# Side-chain changes in a minibinder for a dTTP/UTP pyrophosphatase

The target is a dTTP/UTP pyrophosphatase from Chrysiogenaceae.

Target sequence: MSLVLASASPRRSELLRTFGIPFVIRPPHVDECLDESDPMQLVTRLGEMKARAVVLPADQWIIAADTIVTIDDIILGKPRDREENRQMLQMLSGRAHRVYGGIALLNAPLNQIFLHAVCTSVRFRKLTTAMVDNYVASADGLDKAGGYGIQGSGAVLVESIDGCYDNVVGLSRSHLYQMMAAQGFFEGKAEA

Starting binder sequence: GKIYLSLINESYGGFFIEINEAKLEVVRYHGDLPSMDIVITNDKEVFLKYLKAYLEEMIEKALQ

Computed backbone of the complex, before any changes:
Amino acid sequence: MSLVLASASPRRSELLRTFGIPFVIRPPHVDECLDESDPMQLVTRLGEMKARAVVLPADQWIIAADTIVTIDDIILGKPRDREENRQMLQMLSGRAHRVYGGIALLNAPLNQIFLHAVCTSVRFRKLTTAMVDNYVASADGLDKAGGYGIQGSGAVLVESIDGCYDNVVGLSRSHLYQMMAAQGFFEGKAEA
Amino acid sequence: GKIYLSLINESYGGFFIEINEAKLEVVRYHGDLPSMDIVITNDKEVFLKYLKAYLEEMIEKALQ
């Protein structure tokens, strides 16, 4: 059986590549609208929806993921523009917020899916005007939930985390590895 | 017919199952630092395996 990553995120594909298992990328075509207010339920069901939306032959394993950032019971999606990005950074400045990551592992032939969701707490430094201006100008946050990425230039925004760093990047390799190991993905290595 | 069962506790988390013509679903909620695991399958043996594992975990936490 082949492995498919149902994501257009370059961060997720780079993380998955470290497992050394060949895979193909097939971004799903989904309307990411669900009537669910609980972030844990929402991120889990969005991951499931993305995995099931892949249109391929039925003999494949499919990995999908979703990321939700919250503060003050508000979900912070991708900023529409630089001004909204600035507003999001100002809202996060000097505070802890939550990053929810959902992971789906679908055995397409068996129509059997395993879902995991996890929460990571991220604390921002109190951001200066220069830090916010520089980061917004880079446009690094425009394609990311919460308006920032913890990798690269966004690393300076974060004071600390409690939880999984890879979850904040976009795909927890620790949890995905456990899900895949439970399905026998790594057993052949022990007998070589 | 549908079968639902849930057991939720603020401290120990919970689980939920749903059984119907379309699916066998088992959900494990972890209460303190929220996380969640779900298995959806048509295979009774897979469903029972994960239901058992989730119940055992929750019982162990409750007996601490």

All structures and binding effects described here are computed predictions, not measurements.

## 1. I38L

The first candidate changes the binder by I38L, and its predicted binding is about level with that of the starting design. In the binder's fourth strand, I38 forms a backbone hydrogen bond with target L115 and rests against target T44 and L115. Leucine keeps both interactions with L115 but leaves T44. Elsewhere, binder E25 trades its salt bridge with target R45 for a hydrogen bond to Q41, and a binder loop gains contacts, so gains and losses may cancel. The starting design remains the current lead.

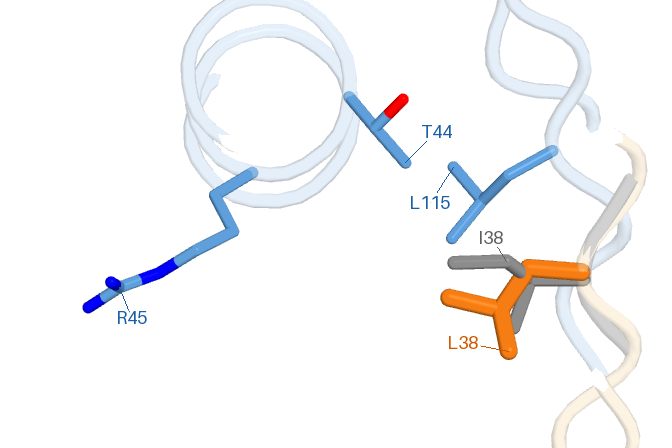
I38L beside target T44, R45 and L115, with the old side chain in gray, the new one in orange and target residues in blue. Throughout, dashed lines are the polar contacts of just the one model drawn; the description keeps to bonds found in a majority of the models.

## 2. S35F and V39Y

Relative to the current lead, S35F with V39Y is predicted to strongly disfavor complex formation. Both positions lie in the fourth strand and keep their target partners, V118 and F114 respectively, while the new phenylalanine also reaches target H175. However, binder E25 loses its salt bridge and binder V46 separates from target Q112. The two larger rings may disturb how the strand seats, although neither can be blamed alone.

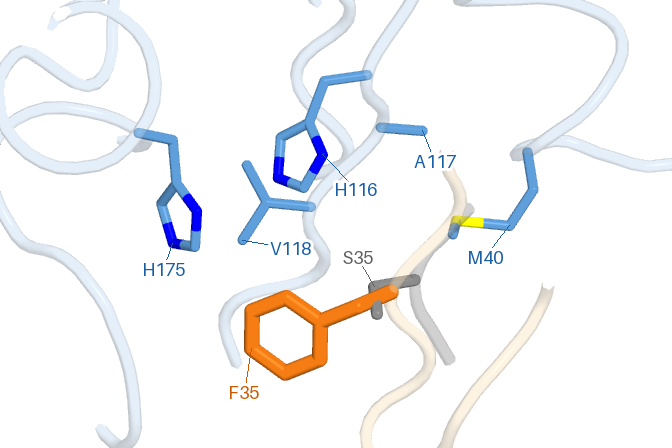
S35F with target M40, H116, A117, V118 and H175.

## 3. P34K

Once P34K is in the sequence, affinity is expected to be higher. The proline, in the loop before the fourth strand, lies against target M40 and C119. Lysine gives up that packing, preserves the backbone hydrogen bond to C119 and adds a salt bridge with target D162. Pairing a long, positively charged side chain with this carboxylate plausibly explains the gain. This candidate becomes the current lead.

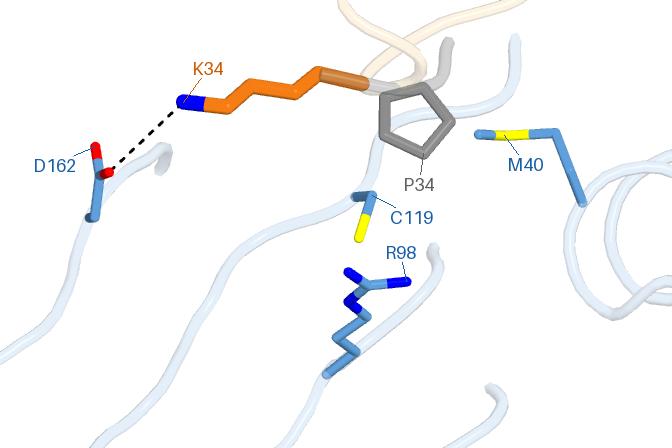
P34K with target M40, R98, C119 and D162.

## 4. H30Q

H30Q leaves the design a weaker predicted binder. Neither histidine nor glutamine at this third-strand position keeps a consistent contact with the target. Binder M36 loses its packing against target A117, but this indirect difference offers little explanation. H30 is retained.

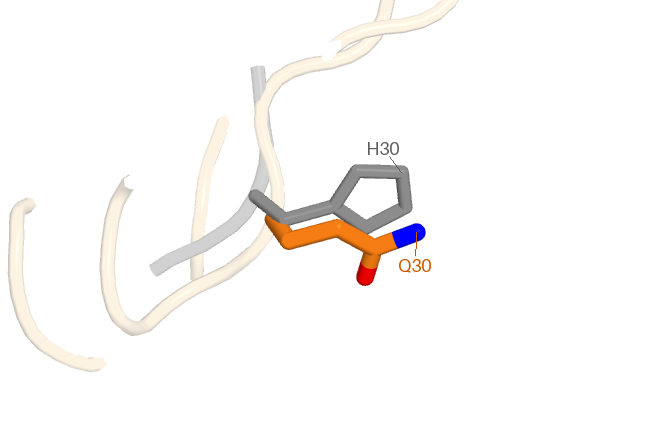
H30Q, with no target residue near enough to be drawn.

## 5. Y54F

For the Y54F candidate, computed binding is roughly on a par with the current lead. This position in the binder's first helix has no persistent target contact with either ring, so the tyrosine hydroxyl appears to matter little. The change is not carried forward.

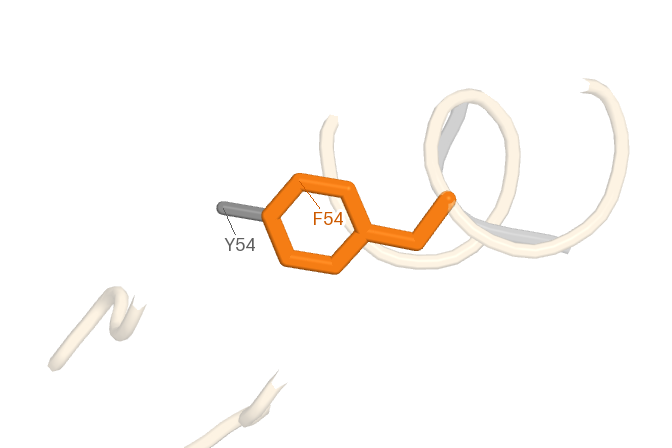
Y54F, with no target residue within drawing range.

## 6. D32A

Compared with the current lead, D32A seems to disfavor the modelled complex. The loop residue has no stable target partner before or after, and binder M36 again loses its packing with target A117. Aspartate might help shape the loop that presents binder K34, but the contacts do not establish a cause. D32 stays.

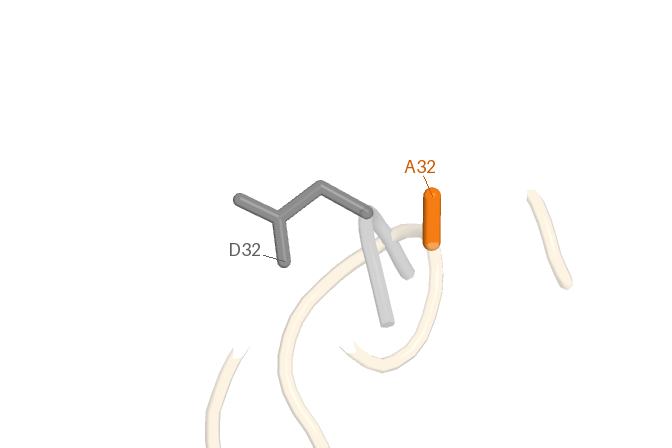
D32A, with no target residue close enough to show.

## 7. F15I and I38V

With F15I and I38V in place, predicted affinity is higher. Position 15, in the binder's second strand, has no lasting target contact in either form. Valine at 38 keeps the backbone bond and packing with target L115 while giving up T44, as leucine did. Both new residues are β-branched and suit strands, which may help, but their contributions cannot be separated.

Packing between binder M36 and target A117 disappears here too, so its loss is unlikely to explain the H30Q and D32A results by itself. Both changes join P34K in the current lead.

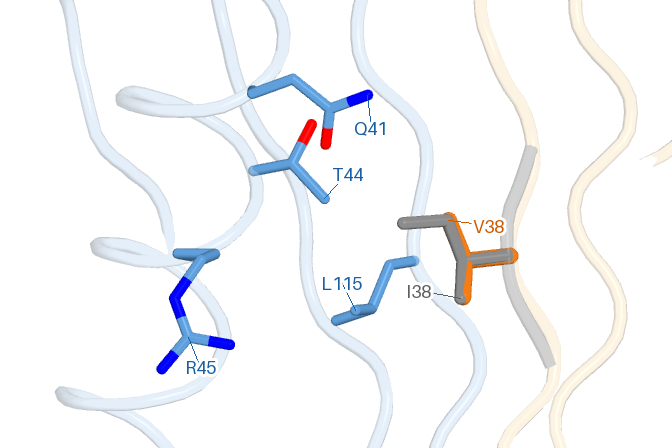
I38V with target Q41, T44, R45 and L115.

## 8. Y12V and G14A

Y12V and G14A together make the design a stronger binder in the prediction. Neither second-strand position engages the target consistently, before or after. The difference appears in the third strand, where binder Y29 now lies against target D38 and hydrogen-bonds to it. The pair may act through the binder's fold, since valine favors strands and alanine is less flexible than glycine. Both are carried into the current lead.

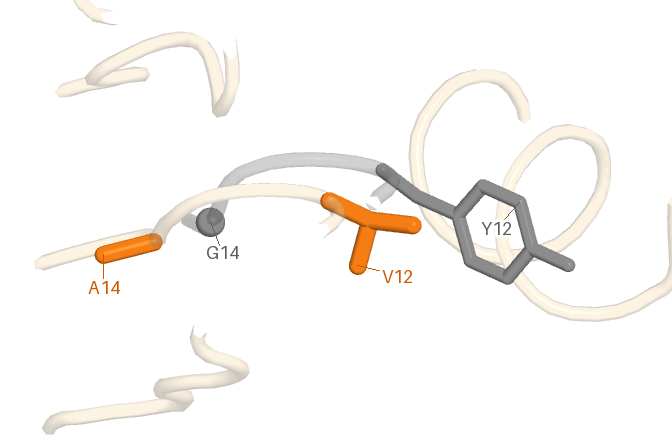
Y12V and G14A, with no target residue near enough to appear.

## 9. Y29N and I40L

When binding is computed for Y29N with I40L, the result is a loss relative to the current lead. The short asparagine gives up the tyrosine's contacts with target D38 and M40 and only grazes Q41. In the fourth strand, leucine preserves the isoleucine's backbone bond and packing with target I113. The visible losses are at position 29, but this candidate alone cannot show which change is responsible. Neither is kept.

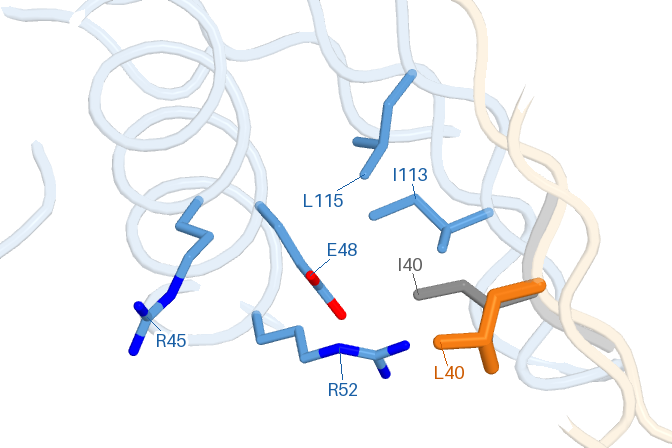
I40L with target R45, E48, R52, I113 and L115.

## 10. D37W

Against the current lead, D37W is predicted to disfavor complex formation by a wide margin. The fourth-strand aspartate hydrogen-bonds to target H116. Tryptophan also makes such a bond and adds packing against target H116 and M179, yet binder E25 loses its salt bridge and binder Y29 parts from target D38. Accommodating the bulky indole may shift the binder at the expense of these polar contacts. D37 is retained.

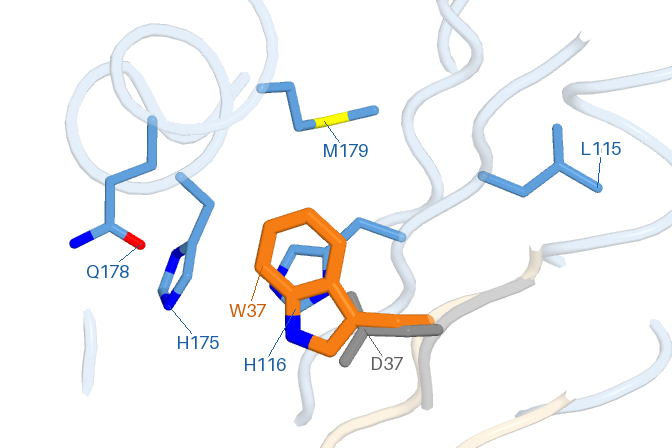
D37W with target L115, H116, H175, Q178 and M179.

## 11. E25F and I40M

Once E25F and I40M are introduced, expected affinity is much lower. In the third strand, phenylalanine cannot replace the glutamate's salt bridge with target R45 and merely brushes target Q41. Methionine maintains the backbone bond and packing with target I113, while binder Y29 loses its hold on target D38 and M40. The missing charge pair is a plausible cause, though a flexible methionine in the pairing strand may also contribute. The current lead stands.

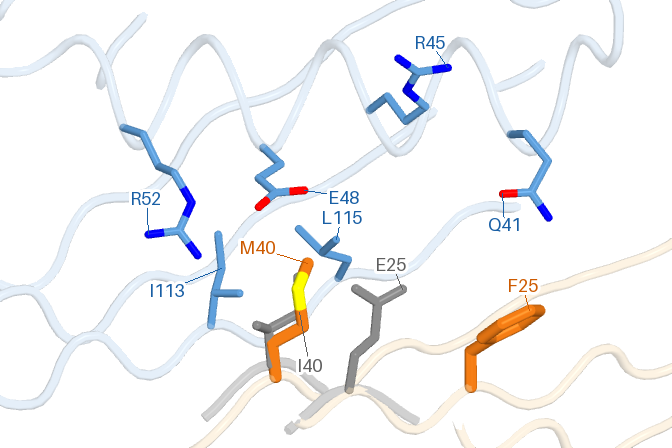
I40M and E25F with target Q41, R45, E48, R52, I113 and L115.

## 12. Y29G and Y50M

Y29G with Y50M yields a weaker predicted binder. In the current lead, binder Y29 contacts target D38 and M40, while Y50, on the first helix, leans on target F114 and hydrogen-bonds to Q183. Neither replacement sustains a target contact. Either loss could matter, and glycine may also loosen the third strand. Both tyrosines stay.

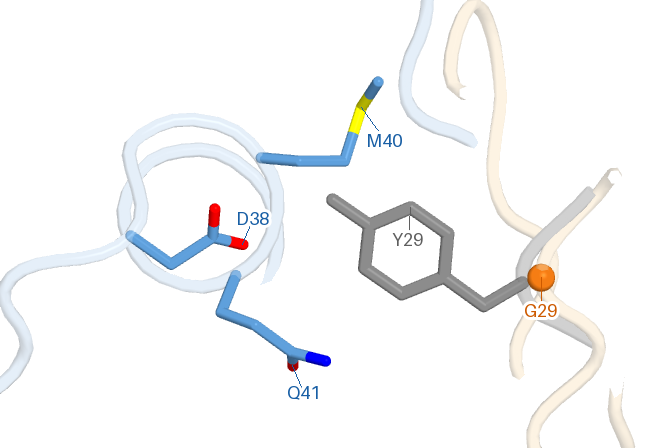
Y29G with target D38, M40 and Q41.

## 13. V38M and V39A

For V38M with V39A, modelled binding falls below that of the current lead. Methionine keeps the backbone bond and packing with target L115, and alanine still touches target F114. Nearby contacts rearrange, with binder M36 losing its packing against target Q41. Removing two adjacent β-branched residues may destabilize the fourth strand, and alanine offers F114 less nonpolar surface. The valines are retained.

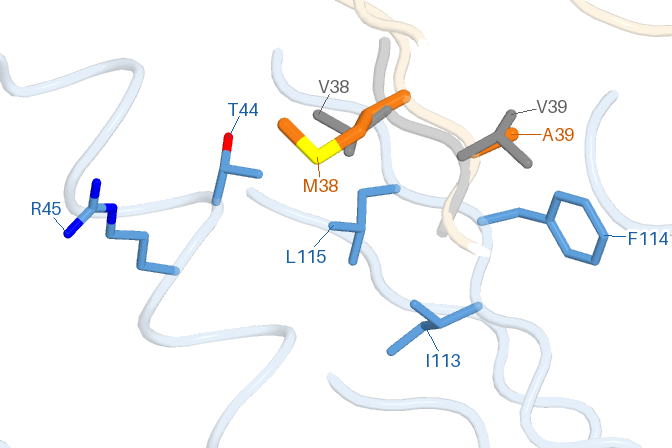
V38M and V39A with target T44, R45, I113, F114 and L115.

## 14. M36K and Y50Q

Relative to the current lead, M36K with Y50Q appears to disfavor the predicted complex. In the fourth strand, binder M36 nestles against target M40, Q41 and T44. Lysine keeps much of this packing and the backbone bond to target A117, and gains hydrogen bonds to Q41 and H116. Glutamine at 50 loses both target F114 and Q183, while the binder's E25 salt bridge and Y29 contacts with target D38 also disappear.

Both candidates that replace Y50 therefore fare worse, although here a positive charge in a partly nonpolar site may share the blame. Neither change is adopted.

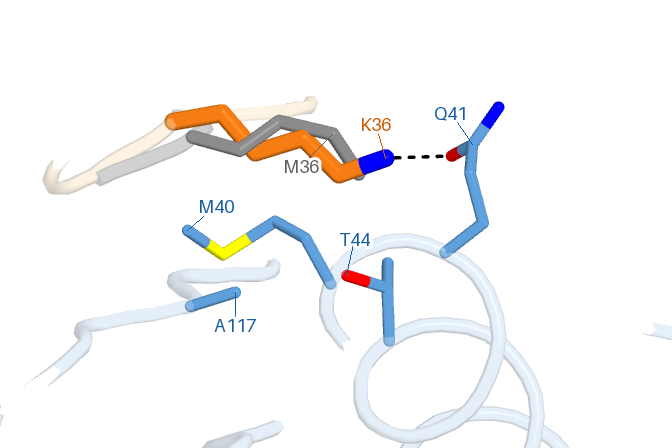
M36K with target M40, Q41, T44 and A117.

## 15. Y29N

With Y29N alone, predicted affinity is essentially unchanged. Asparagine again gives up target D38 and M40 for a marginal contact with Q41, so the tyrosine's interactions appear dispensable. The loss in candidate 9 thus points to I40L, alone or in combination, even though leucine keeps the same target contacts. The loss in candidate 12 likewise seems more likely to reflect Y50M or glycine's flexibility. The current lead keeps Y29.

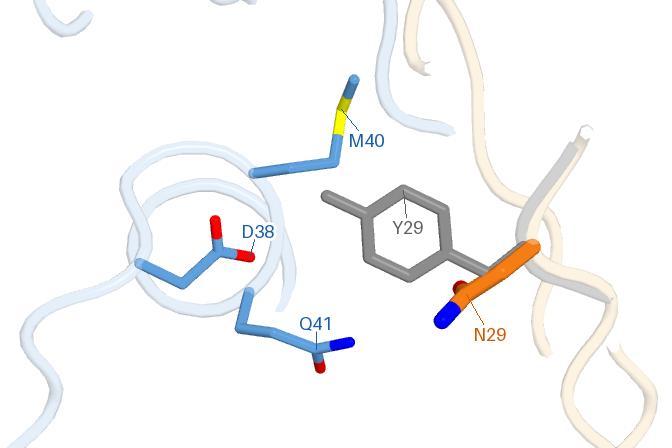
Y29N with target D38, M40 and Q41.

## The final design and the target's preferences

The best design is candidate 8, which carries Y12V, G14A, F15I, P34K and I38V and is predicted to bind far better than the starting design. Its interface is modelled with confidence.

Final binder sequence: GKIYLSLINESVGAIFIEINEAKLEVVRYHGDLKSMDVVITNDKEVFLKYLKAYLEEMIEKALQ

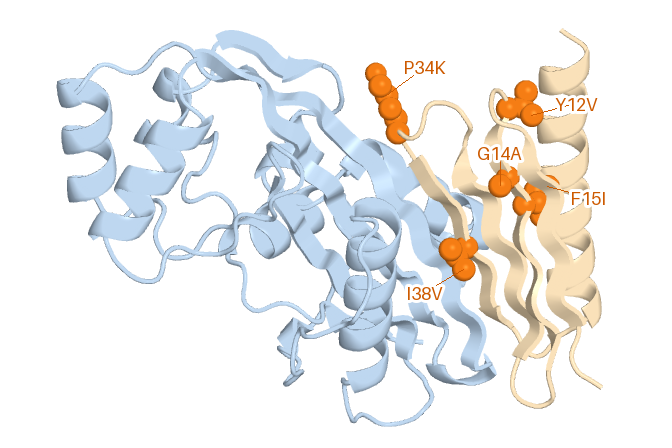
The final complex, with the target in pale blue, the binder in pale orange and side chains that differ from the start as orange spheres.

The predictions favor a binder whose fourth strand and preceding loop pair with the target's backbone, joining binder positions 34, 36, 38 and 40 to target C119, A117, L115 and I113. Lysine at 34, within reach of target D162, is the only gain traced to a single change. The preferred strand has methionine at 36, a small polar aspartate at 37 facing target H116, and β-branched nonpolar residues at 38 to 40. Around it, the favored design pairs an acidic E25 with target R45 and sets the aromatic Y50 against target F114 and Q183, although the evidence for most of these positions comes from paired changes. Binder T41 and V46 contact target Q112 but remain untested.

The predictions argue against tryptophan at binder position 37, added rings at 35 and 39 together, and loss of β-branching at 39 or 40, even when local contacts survive or increase. Position 29 tolerates asparagine and position 54 phenylalanine. Residues without direct target contacts also deserve care, since the models favor keeping H30 and D32, together with a second strand carrying V12, A14 and I15.